# Changing a minibinder against a putative quinol monooxygenase

The target is a putative quinol monooxygenase from Levilactobacillus.

Target sequence: MAQEHPAPLFRLFKLNIKADQRDAFVAAGQHNLQTSIENEAGTLAMYATHVDSAGIANRVVEIYRDQASYDTHAKSPQFSAFKGVAQQAVTDQTVINLTPVLLLELNQSLRGTQEDGHFIQLHEFTLQADKEEAYQDLMQTSLRTWLAGTQGILATYIGRSVTAPQNWVRFDVYTDLLAYQTLCQSAGYRRYQAAGQAMVEESTTTILTPDTLVNQGGLVFEG

Starting binder sequence: MTRDGAYYFIRFANGSTVLIDSENVYVIIRRNEDGSLAPFLVDMDTGERTPLDKEIISYRYRRLR

A model of the two together, with the target as the first chain:
């Protein structure tokens, strides 16, 4: 008997920061993420990344079990400290609240930094008309299989914008670039990509450089 | 015969752009010897790879109806 769980909170932050505040921002962010994942069972995943080589354009992904879990995090000393640094560093911010569609992680918790070489992509896309169920079915089947087979995916999260549900977001974390390339060149992946790409109307893919990556491990949510 | 189909629109770090007008490819990221990230195209039927040797940060895909 399958049990239905309330959907986790899933958020994407797009932040620009002042160049002269980047080191402080990254250090405070690292402390916040690492402390939060260790101390807060309901803080399920937090990822700090940047787009450009100077680290001005940042992308942050956060997943909380529920609102009460986020409220606990929001009152924490490490978040308060980070917030103080961010108030000085951040020049503009966009928050995208996402309805989770698929959230999958390996059982092993993630504790990563840039030096670990994890490869990350952010996909932002729209689908052809009436393809939402077919797309979700393809993703559930393919990604669950590859995670179970230890195919180099550490985490994959798919959601839809709460305010604009036609806008989908996917966030993928791979062990490293080699693991990503090995999977993506396989015959099975080519078939998966052919089927999935046919359902996409428009997409943008951004390569992200990790700063701090943490998760509890074992997250499984299928909407 | 028509403009139905799909394409990638790639903007490289140097500001140049290329349009890949094919329904049968997808993009994979690789690392050049200098450490920069660059794309290559993979043919969906054959797996044949075609490198594009310019640094990339992001790329777009669009399917025309």
């Amino acid at each position: 008997m399958a049990q239905e769980h309330p959907a986790p909170l899933f958020r994407l932050f797009k932040l620009n920061i002042k160049a002269d505040q980047r080191d402080a921002f990254v250090a405070a962010g690292q402390h916040n993420l690492q402390t939060s994942i260790e101390n807060e069972a309901g803080t399920l995943a937090m990822y700090a990344t940047h787009v450009d080589s100077a680290g001005i354009a940042n992308r942050v992904v956060e997943i909380y079990r529920d609102q009460a879990s986020y409220d606990t995090h929001a009152k924490s000393p490490q978040f308060s400290a980070f917030k103080g640094v961010a108030q000085q560093a951040v020049t503009d911010q966009t928050v995208i609240n996402l309805t989770p569609v698929l959230l999958l992680e390996l059982n092993q918790s993630l504790r990563g930094t840039q030096e670990d070489g994890h490869f990350i992509q952010l996909h932002e896309f729209t689908l052809q008309a009436d393809k939402e169920e077919a797309y979700q079915d393809l993703m559930q089947t393919s990604l669950r299989t590859w995670l179970a087979g230890t195919q180099g995916i550490l985490a994959t999260y798919i959601g839809r914008s709460v305010t604009a549900p036609q806008n989908w977001v996917r966030f993928d974390v791979y062990t490293d670039l080699l693991a990503y390339q090995t999977l993506c060149q396989s015959a099975g992946y080519r078939r998966y990509q052919a089927a999935g790409q046919a359902m996409v109307e428009e997409s943008t893919t951004t390569i992200l450089t990790p700063d701090t990556l943490v998760n509890q491990g074992g997250l499984v949510f299928e909407g | 015969m028509t403009r139905d189909g799909a394409y990638y629109f790639i903007r490289f770090a140097n500001g140049s752009t290329v349009l890949i007008d094919s329904e049968n490819v997808y993009v994979i990221i690789r690392r050049n010897e200098d450490g920069s990230l660059a794309p290559f195209l993979v043919d969906m039927d054959t797996g044949e790879r075609t490198p594009l040797d310019k640094e990339i940060i992001s790329y777009r895909y669009r399917r025309l109806r």

All structures and binding outcomes here are computed predictions, not measurements.

1. Y26D/I28L/S58T changes the starting binder, our first baseline. Its Tyr26 hydrogen-bonds to the backbone of target Cys184 and lies against Tyr189, Arg190 and Gln193. Binder Ile28 touches target Tyr180, Cys184 and Gln185, while Ser58 grazes Thr205 and Thr206. Is predicted binding better afterward, or not? Not. It's far worse. Thr58 meets target Thr206, but Leu28 loses Tyr180 and Asp26 holds no steady contact. A short, charged side chain probably cannot replace the ring's broad surface.

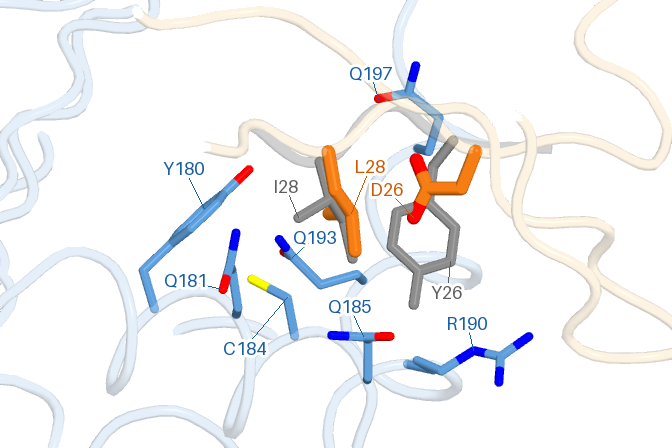
I28L and Y26D near target Tyr180, Cys184 and Arg190, with old side chains gray, new ones orange and target residues blue. Throughout, dashed lines are the polar contacts of just the one model drawn; the text follows the consensus of the predictions, so the two can differ.

2. In Y8F/Y26F/M44F/Y61L, binder Tyr8 hydrogen-bonds to target Gln197, Tyr26 to the Cys184 backbone and Tyr61 to the Gln197 backbone, while Met44 touches Gln193, Ala194 and Gln197. Is modelled binding worse or better? Much worse. Those hydrogen bonds vanish, and Leu61 keeps only its backbone pairing with target Ser203, although Phe44 reaches Arg190. Removing so much support around Gln197 at once may be the problem.

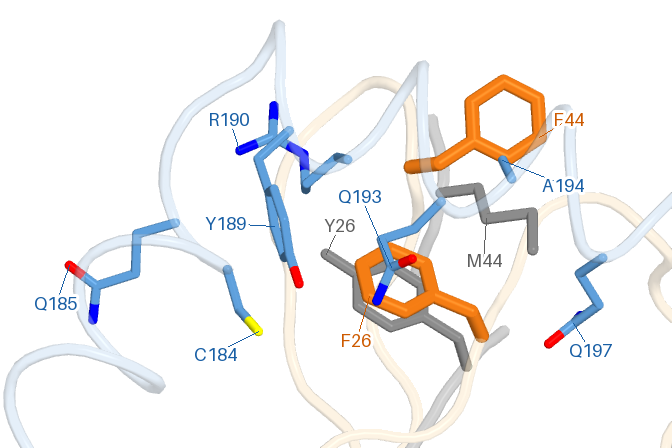
Y26F and M44F beside target Cys184, Arg190, Gln193 and Ala194.

3. Y26F/Y61L/R62K replaces binder Tyr26, on the target's Cys184 to Gln193 patch, Tyr61, against Gln197 and Val200, and Arg62, which skims Glu201 and Glu202. Would this be a stronger or a weaker candidate? Stronger, the prediction suggests, and it becomes the baseline. Phe26 keeps target Tyr189, Arg190 and Gln193, Leu61 keeps Gln197 and Val200, and Lys62 settles against Glu202. Nonpolar contact seems sufficient at 26 and 61. Both changes were also in mutant 2, so their surroundings appear to matter.

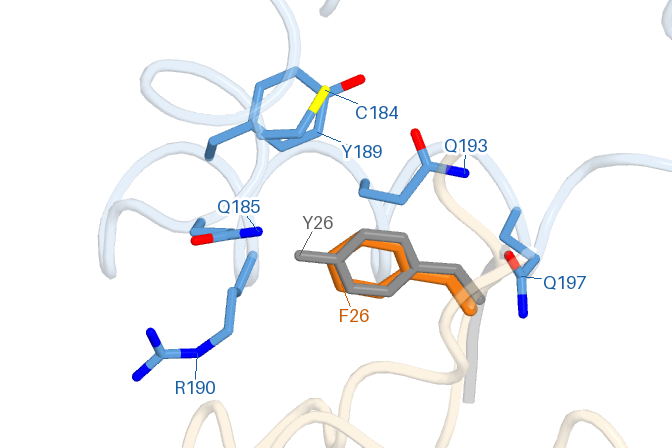
Y26F against target Tyr189, Arg190 and Gln193.

4. Next is I29L/R30E/F40Y/V42Y. Binder Ile29 touches target Phe119, Leu177 and Ile207, and its backbone hydrogen-bonds to Tyr180 and Gln181. Arg30 and Val42 make only glancing contact, and Phe40 nothing steady. Do the changes weaken predicted binding? Yes, greatly. Tyr40 bonds to target Gln185 and Tyr42 meets Arg190, but Leu29 loses Leu177 and the Tyr180 bond, and binder Tyr8, Ser22 and Val25 lose contacts with Gln197. The new shapes may shift how the binder sits.

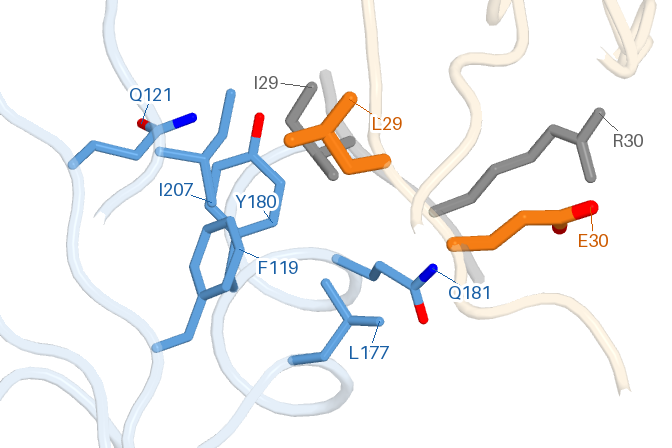
I29L and R30E near target Phe119, Leu177, Tyr180 and Ile207.

5. In F26Q/R60Y/L61A/K62L, binder Phe26 covers target Tyr189, Arg190 and Gln193, and Leu61 touches Gln197 and Val200. Arg60 forms a salt bridge with target Glu202, which Lys62 also touches. Up, down or flat: predicted binding? Far down. The model finds no reliable placement for the binder. Losing nonpolar bulk and the positive charges beside Glu202 together is a plausible cause.

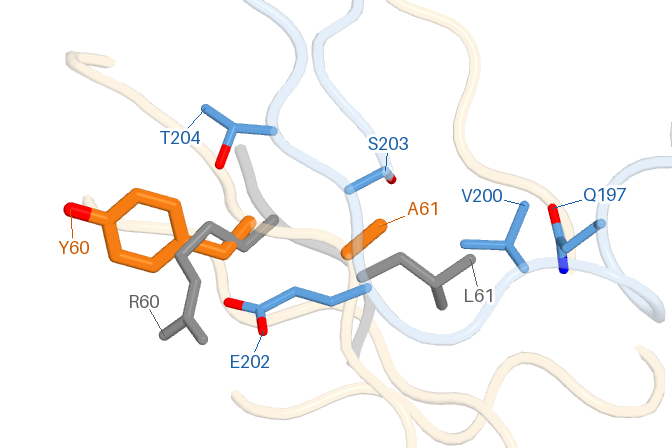
L61A and R60Y near target Gln197, Val200 and Glu202, with the mutant laid onto the baseline's pose.

6. With I28V/R49D/L61V/R65N, the binder replaces Ile28 (on target Tyr180 and Cys184), Arg49 (on Gln185), Leu61 (on Gln197 and Val200) and Arg65 (salt-bridged to Glu201). Does this leave modelled binding intact? No, it impairs it badly. Val28 keeps its partners, but Asp49 hardly reaches target Gln185, the salt bridge goes, and Val61 retains only backbone pairing. These shorter side chains probably lack the reach.

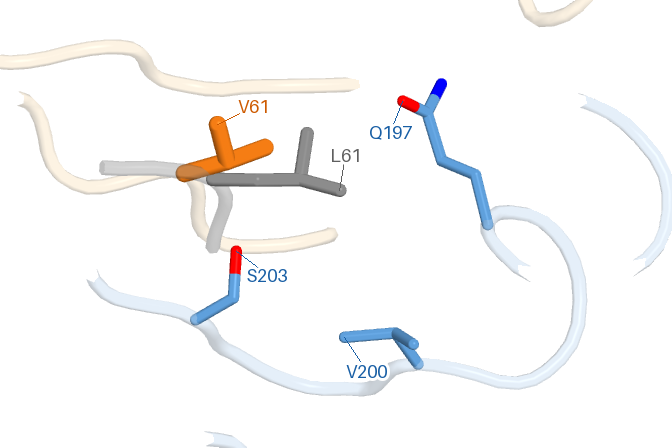
L61V beside target Gln197, Val200 and Ser203.

7. G47A/Y59L/R60Y/R65Y involves binder Gly47, which brushes target Arg190, and Tyr59, which touches Thr205 and pairs with its backbone. Arg60 and Arg65 form salt bridges to target Glu202 and Glu201. Is binding expected to be better, or not? Not. It's much worse. Tyr65 hydrogen-bonds to target Glu201, but the salt bridges are gone, as is backbone pairing with Thr205 and Ile207. The binder's strand seems to be peeling away from the target's.

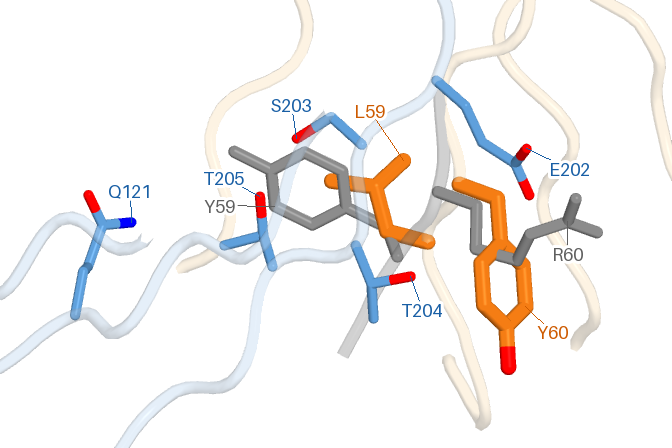
Y59L and R60Y along target Glu202, Thr204 and Thr205.

8. In I29V/R30L/R31E/S58K, binder Ile29 sits against target Phe119, Leu177 and Ile207, Arg30 skims Leu177 and Gln181, Arg31 touches Leu177, and Ser58 touches Thr206. Is predicted binding worse or better? Worse. Leu30 gains target Gln181 and Glu31 keeps Leu177, but Lys58 makes little contact and Val29 holds only Ile207, without its backbone bonds. Valine may be too small for this hydrophobic patch.

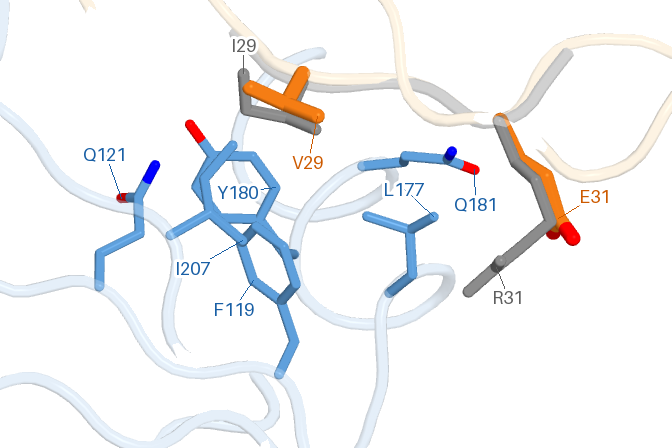
I29V and R31E near target Phe119, Leu177 and Ile207.

9. F40L/S58T/L61I/R63I changes binder Phe40, which has no steady partner, Ser58 on target Thr206, Leu61 on Gln197 and Val200, and Arg63. That arginine hydrogen-bonds to target Gln128 and the backbones of Ala198 and Val200. Is this a stronger or a weaker candidate? Far weaker, by prediction. Ile61 and Ile63 keep only backbone pairing. Isoleucine cannot supply arginine's side-chain hydrogen bonds, and its early branch may fit poorly at 61.

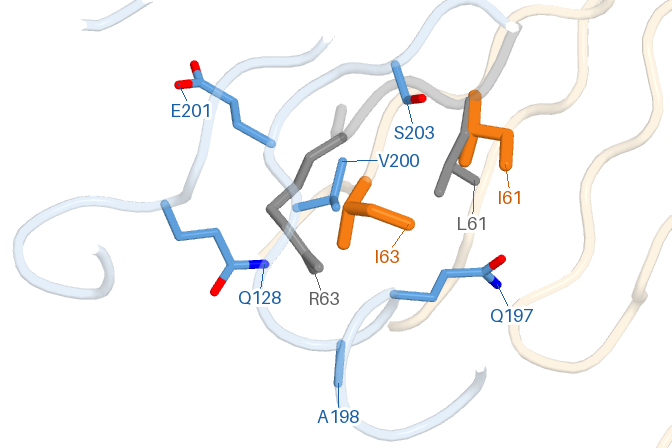
R63I and L61I near target Gln128, Gln197, Ala198 and Val200.

10. In D4S/T17S/R60T, binder Asp4 and Thr17 have no steady target contact, while Arg60 touches target Thr204 and forms a salt bridge with Glu202. Does this make a weaker binder? No, predicted binding is about the same, and the baseline stays. Thr60 touches both of arginine's partners and hydrogen-bonds to Thr204. That bond may compensate, so the salt bridge looks dispensable.

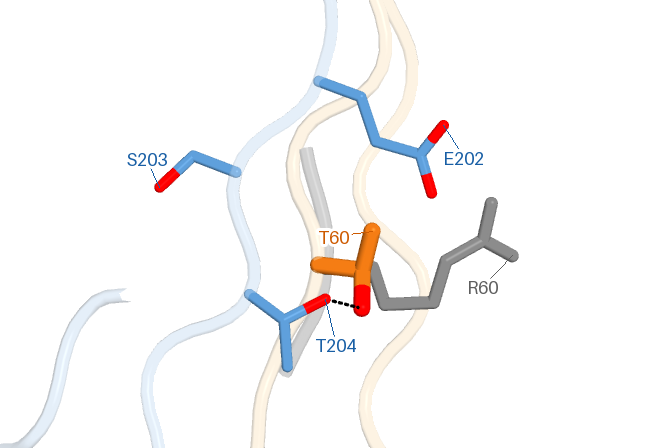
R60T beside target Glu202 and Thr204.

11. F40A/D43E/M44F/I56V involves binder Met44, which touches target Ala194 and bonds through its backbone to Arg190. Asp43 grazes target Arg190, Ile56 grazes Ile207, and Phe40 has no steady partner. Up, down or flat: computed binding? Up, making this the baseline. Phe44 adds contact with target Gln193, and binder Phe26 now reaches Cys184. The ring may cover the helix better, but M44F was also in mutant 2 and cannot take sole credit.

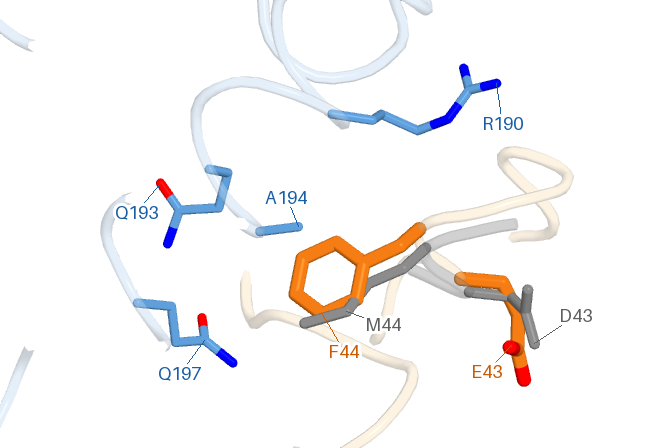
M44F and D43E against target Arg190, Gln193 and Ala194.

12. In V42P/E43K/K62A, binder Val42 and Glu43 both brush target Arg190, and Lys62 rests on Glu202. Does this leave predicted binding intact? No, it falls sharply, and no dependable complex emerges. Proline may disrupt the binder's strand, Lys43 could repel target Arg190, and Ala62 removes a charge beside Glu202. Any of these could be responsible.

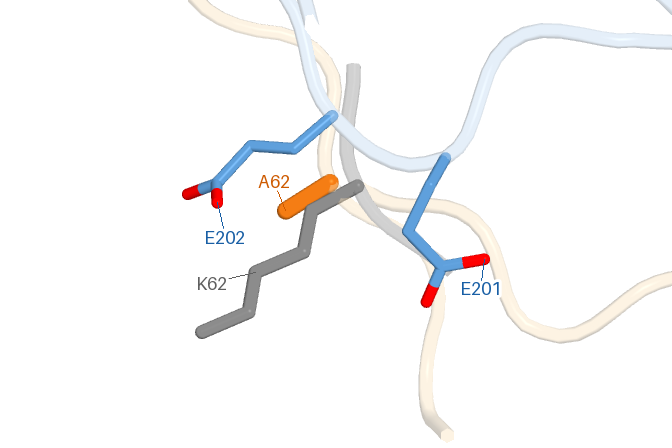
K62A next to target Glu201 and Glu202.

13. F26Y/I57V/L61S changes binder Phe26, on target Cys184, Tyr189, Arg190 and Gln193, Ile57, backbone-paired with Ile207, and Leu61, on Gln197 and Val200. Is modelled binding better, or not? Not. It's far worse. Tyr26 regains its bond to the Cys184 backbone, but Val57 loses its pairing and Ser61 its side-chain contacts. Binder Arg63 and Arg65 also lose bonds to target Gln128 and Glu201, suggesting a loosened strand.

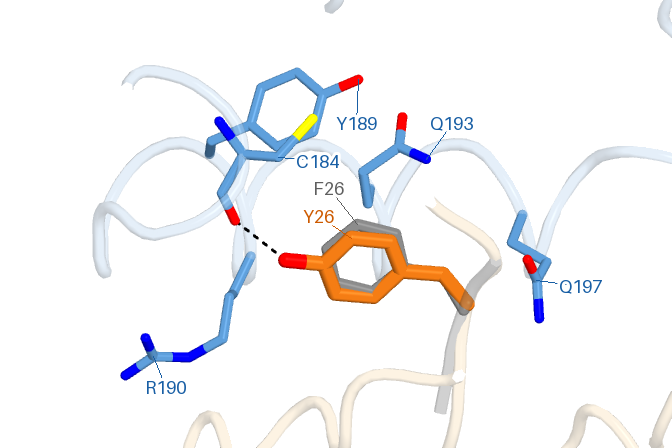
F26Y against target Cys184, Tyr189, Arg190 and Gln193.

14. In F26N/K62R/R63Q, binder Phe26 covers the patch around target Tyr189, Lys62 touches Glu202, and Arg63 bonds to Gln128, Ala198 and Val200. Is predicted binding worse or better? Much worse, with no trustworthy binding position. The starting binder docks with Arg62, so the lost ring and the shorter side chain at 63 are likelier causes.

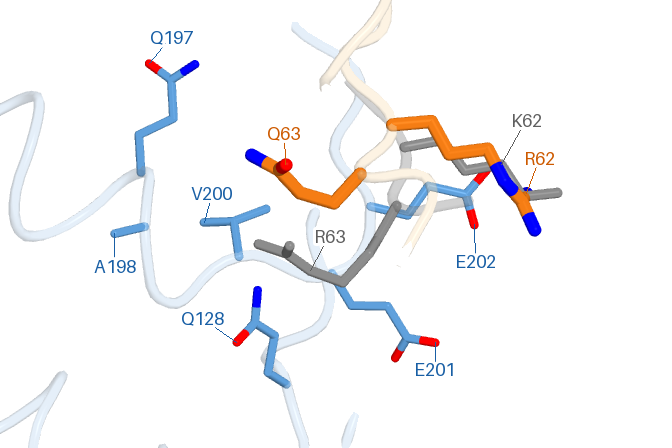
R63Q and K62R near target Gln128, Val200, Glu201 and Glu202.

15. L37F/L61V/K62L replaces binder Leu37, on target Ile207, Leu61, on Gln197 and Val200, and Lys62, on Glu202. Would it be a stronger or a weaker candidate? Weaker, the model suggests. Phe37 adds target Phe119 and Leu177, but Val61 again keeps only backbone pairing and Leu62 leaves Glu202. The losses along the strand apparently outweigh the extra hydrophobic contact.

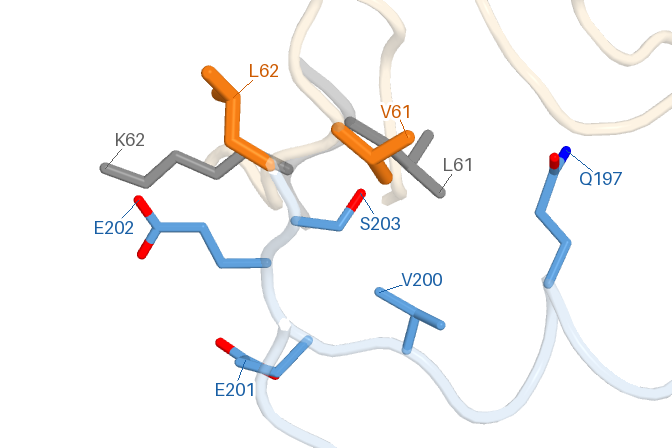
L61V and K62L near target Gln197, Val200 and Glu202.

16. In V25T/I29L/F44R, binder Val25 bonds through its backbone to target Gln197. Ile29 does so to Tyr180 while touching Phe119 and Ile207, and Phe44 lies on Gln193 and Ala194. Does this weaken predicted binding? Yes, by a wide margin. Thr25 loses its bond, Leu29 trades Tyr180 for Gln181, and Arg44 hydrogen-bonds to Gln193 and Gln197. With polar bonds gained as well as lost, the contacts do not explain so large a drop.

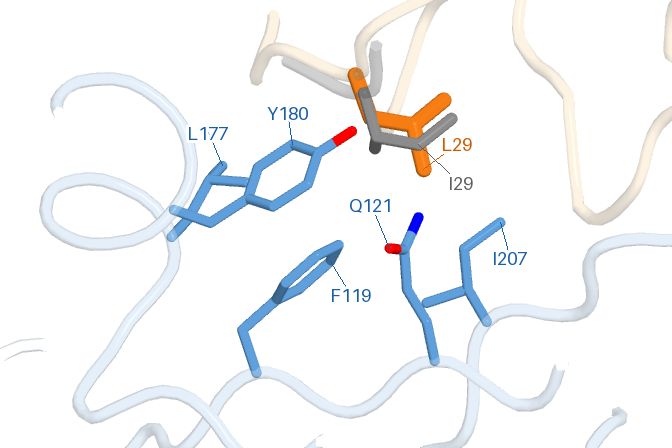
I29L among target Phe119, Leu177, Tyr180 and Ile207.

The best design is mutant 11, which carries Y26F/F40A/D43E/M44F/I56V/Y61L/R62K. It is predicted to bind far better than the starting binder, with a confidently modelled interface.

Final binder sequence: MTRDGAYYFIRFANGSTVLIDSENVFVIIRRNEDGSLAPALVEFDTGERTPLDKEVISYRLKRLR

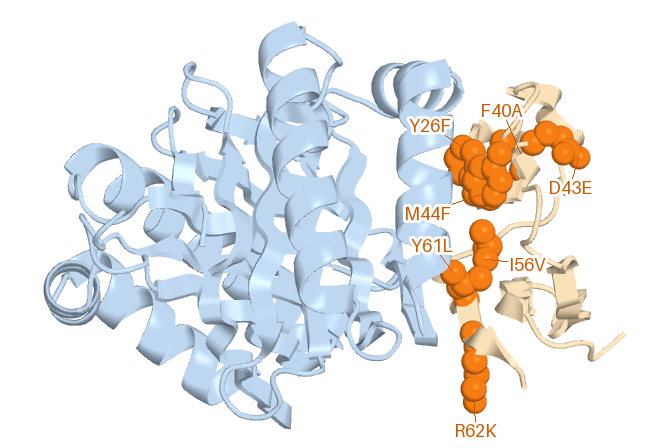
The final complex, with the target pale blue, the binder pale orange and side chains that differ from the start as orange spheres.

The predictions favor a binder that pairs its backbone with the target strand from Glu201 to Ile207, using binder positions 57, 59, 61 and 63. Along it, they favor leucine at 61 against target Gln197 and Val200, arginine at 63 reaching Gln128, and positive side chains at 62 and 65 beside Glu202 and Glu201. Position 60 appears to accept arginine or threonine.

On the target's helices, they favor aromatic rings at binder positions 26 and 44, covering the surface from Cys184 to Ala194, with Tyr8 and the Val25 backbone holding target Gln197. Isoleucine at binder positions 28 and 29 suits the patch formed by target Phe119, Tyr180, Cys184 and Ile207.

The predictions disfavor small polar residues at 26, small or beta-branched ones at 61, leucine or valine at 29, replacing Arg63, and anything that loosens the strand pairing. Every mutant combines several changes, so these preferences are inferred from patterns rather than from isolated tests.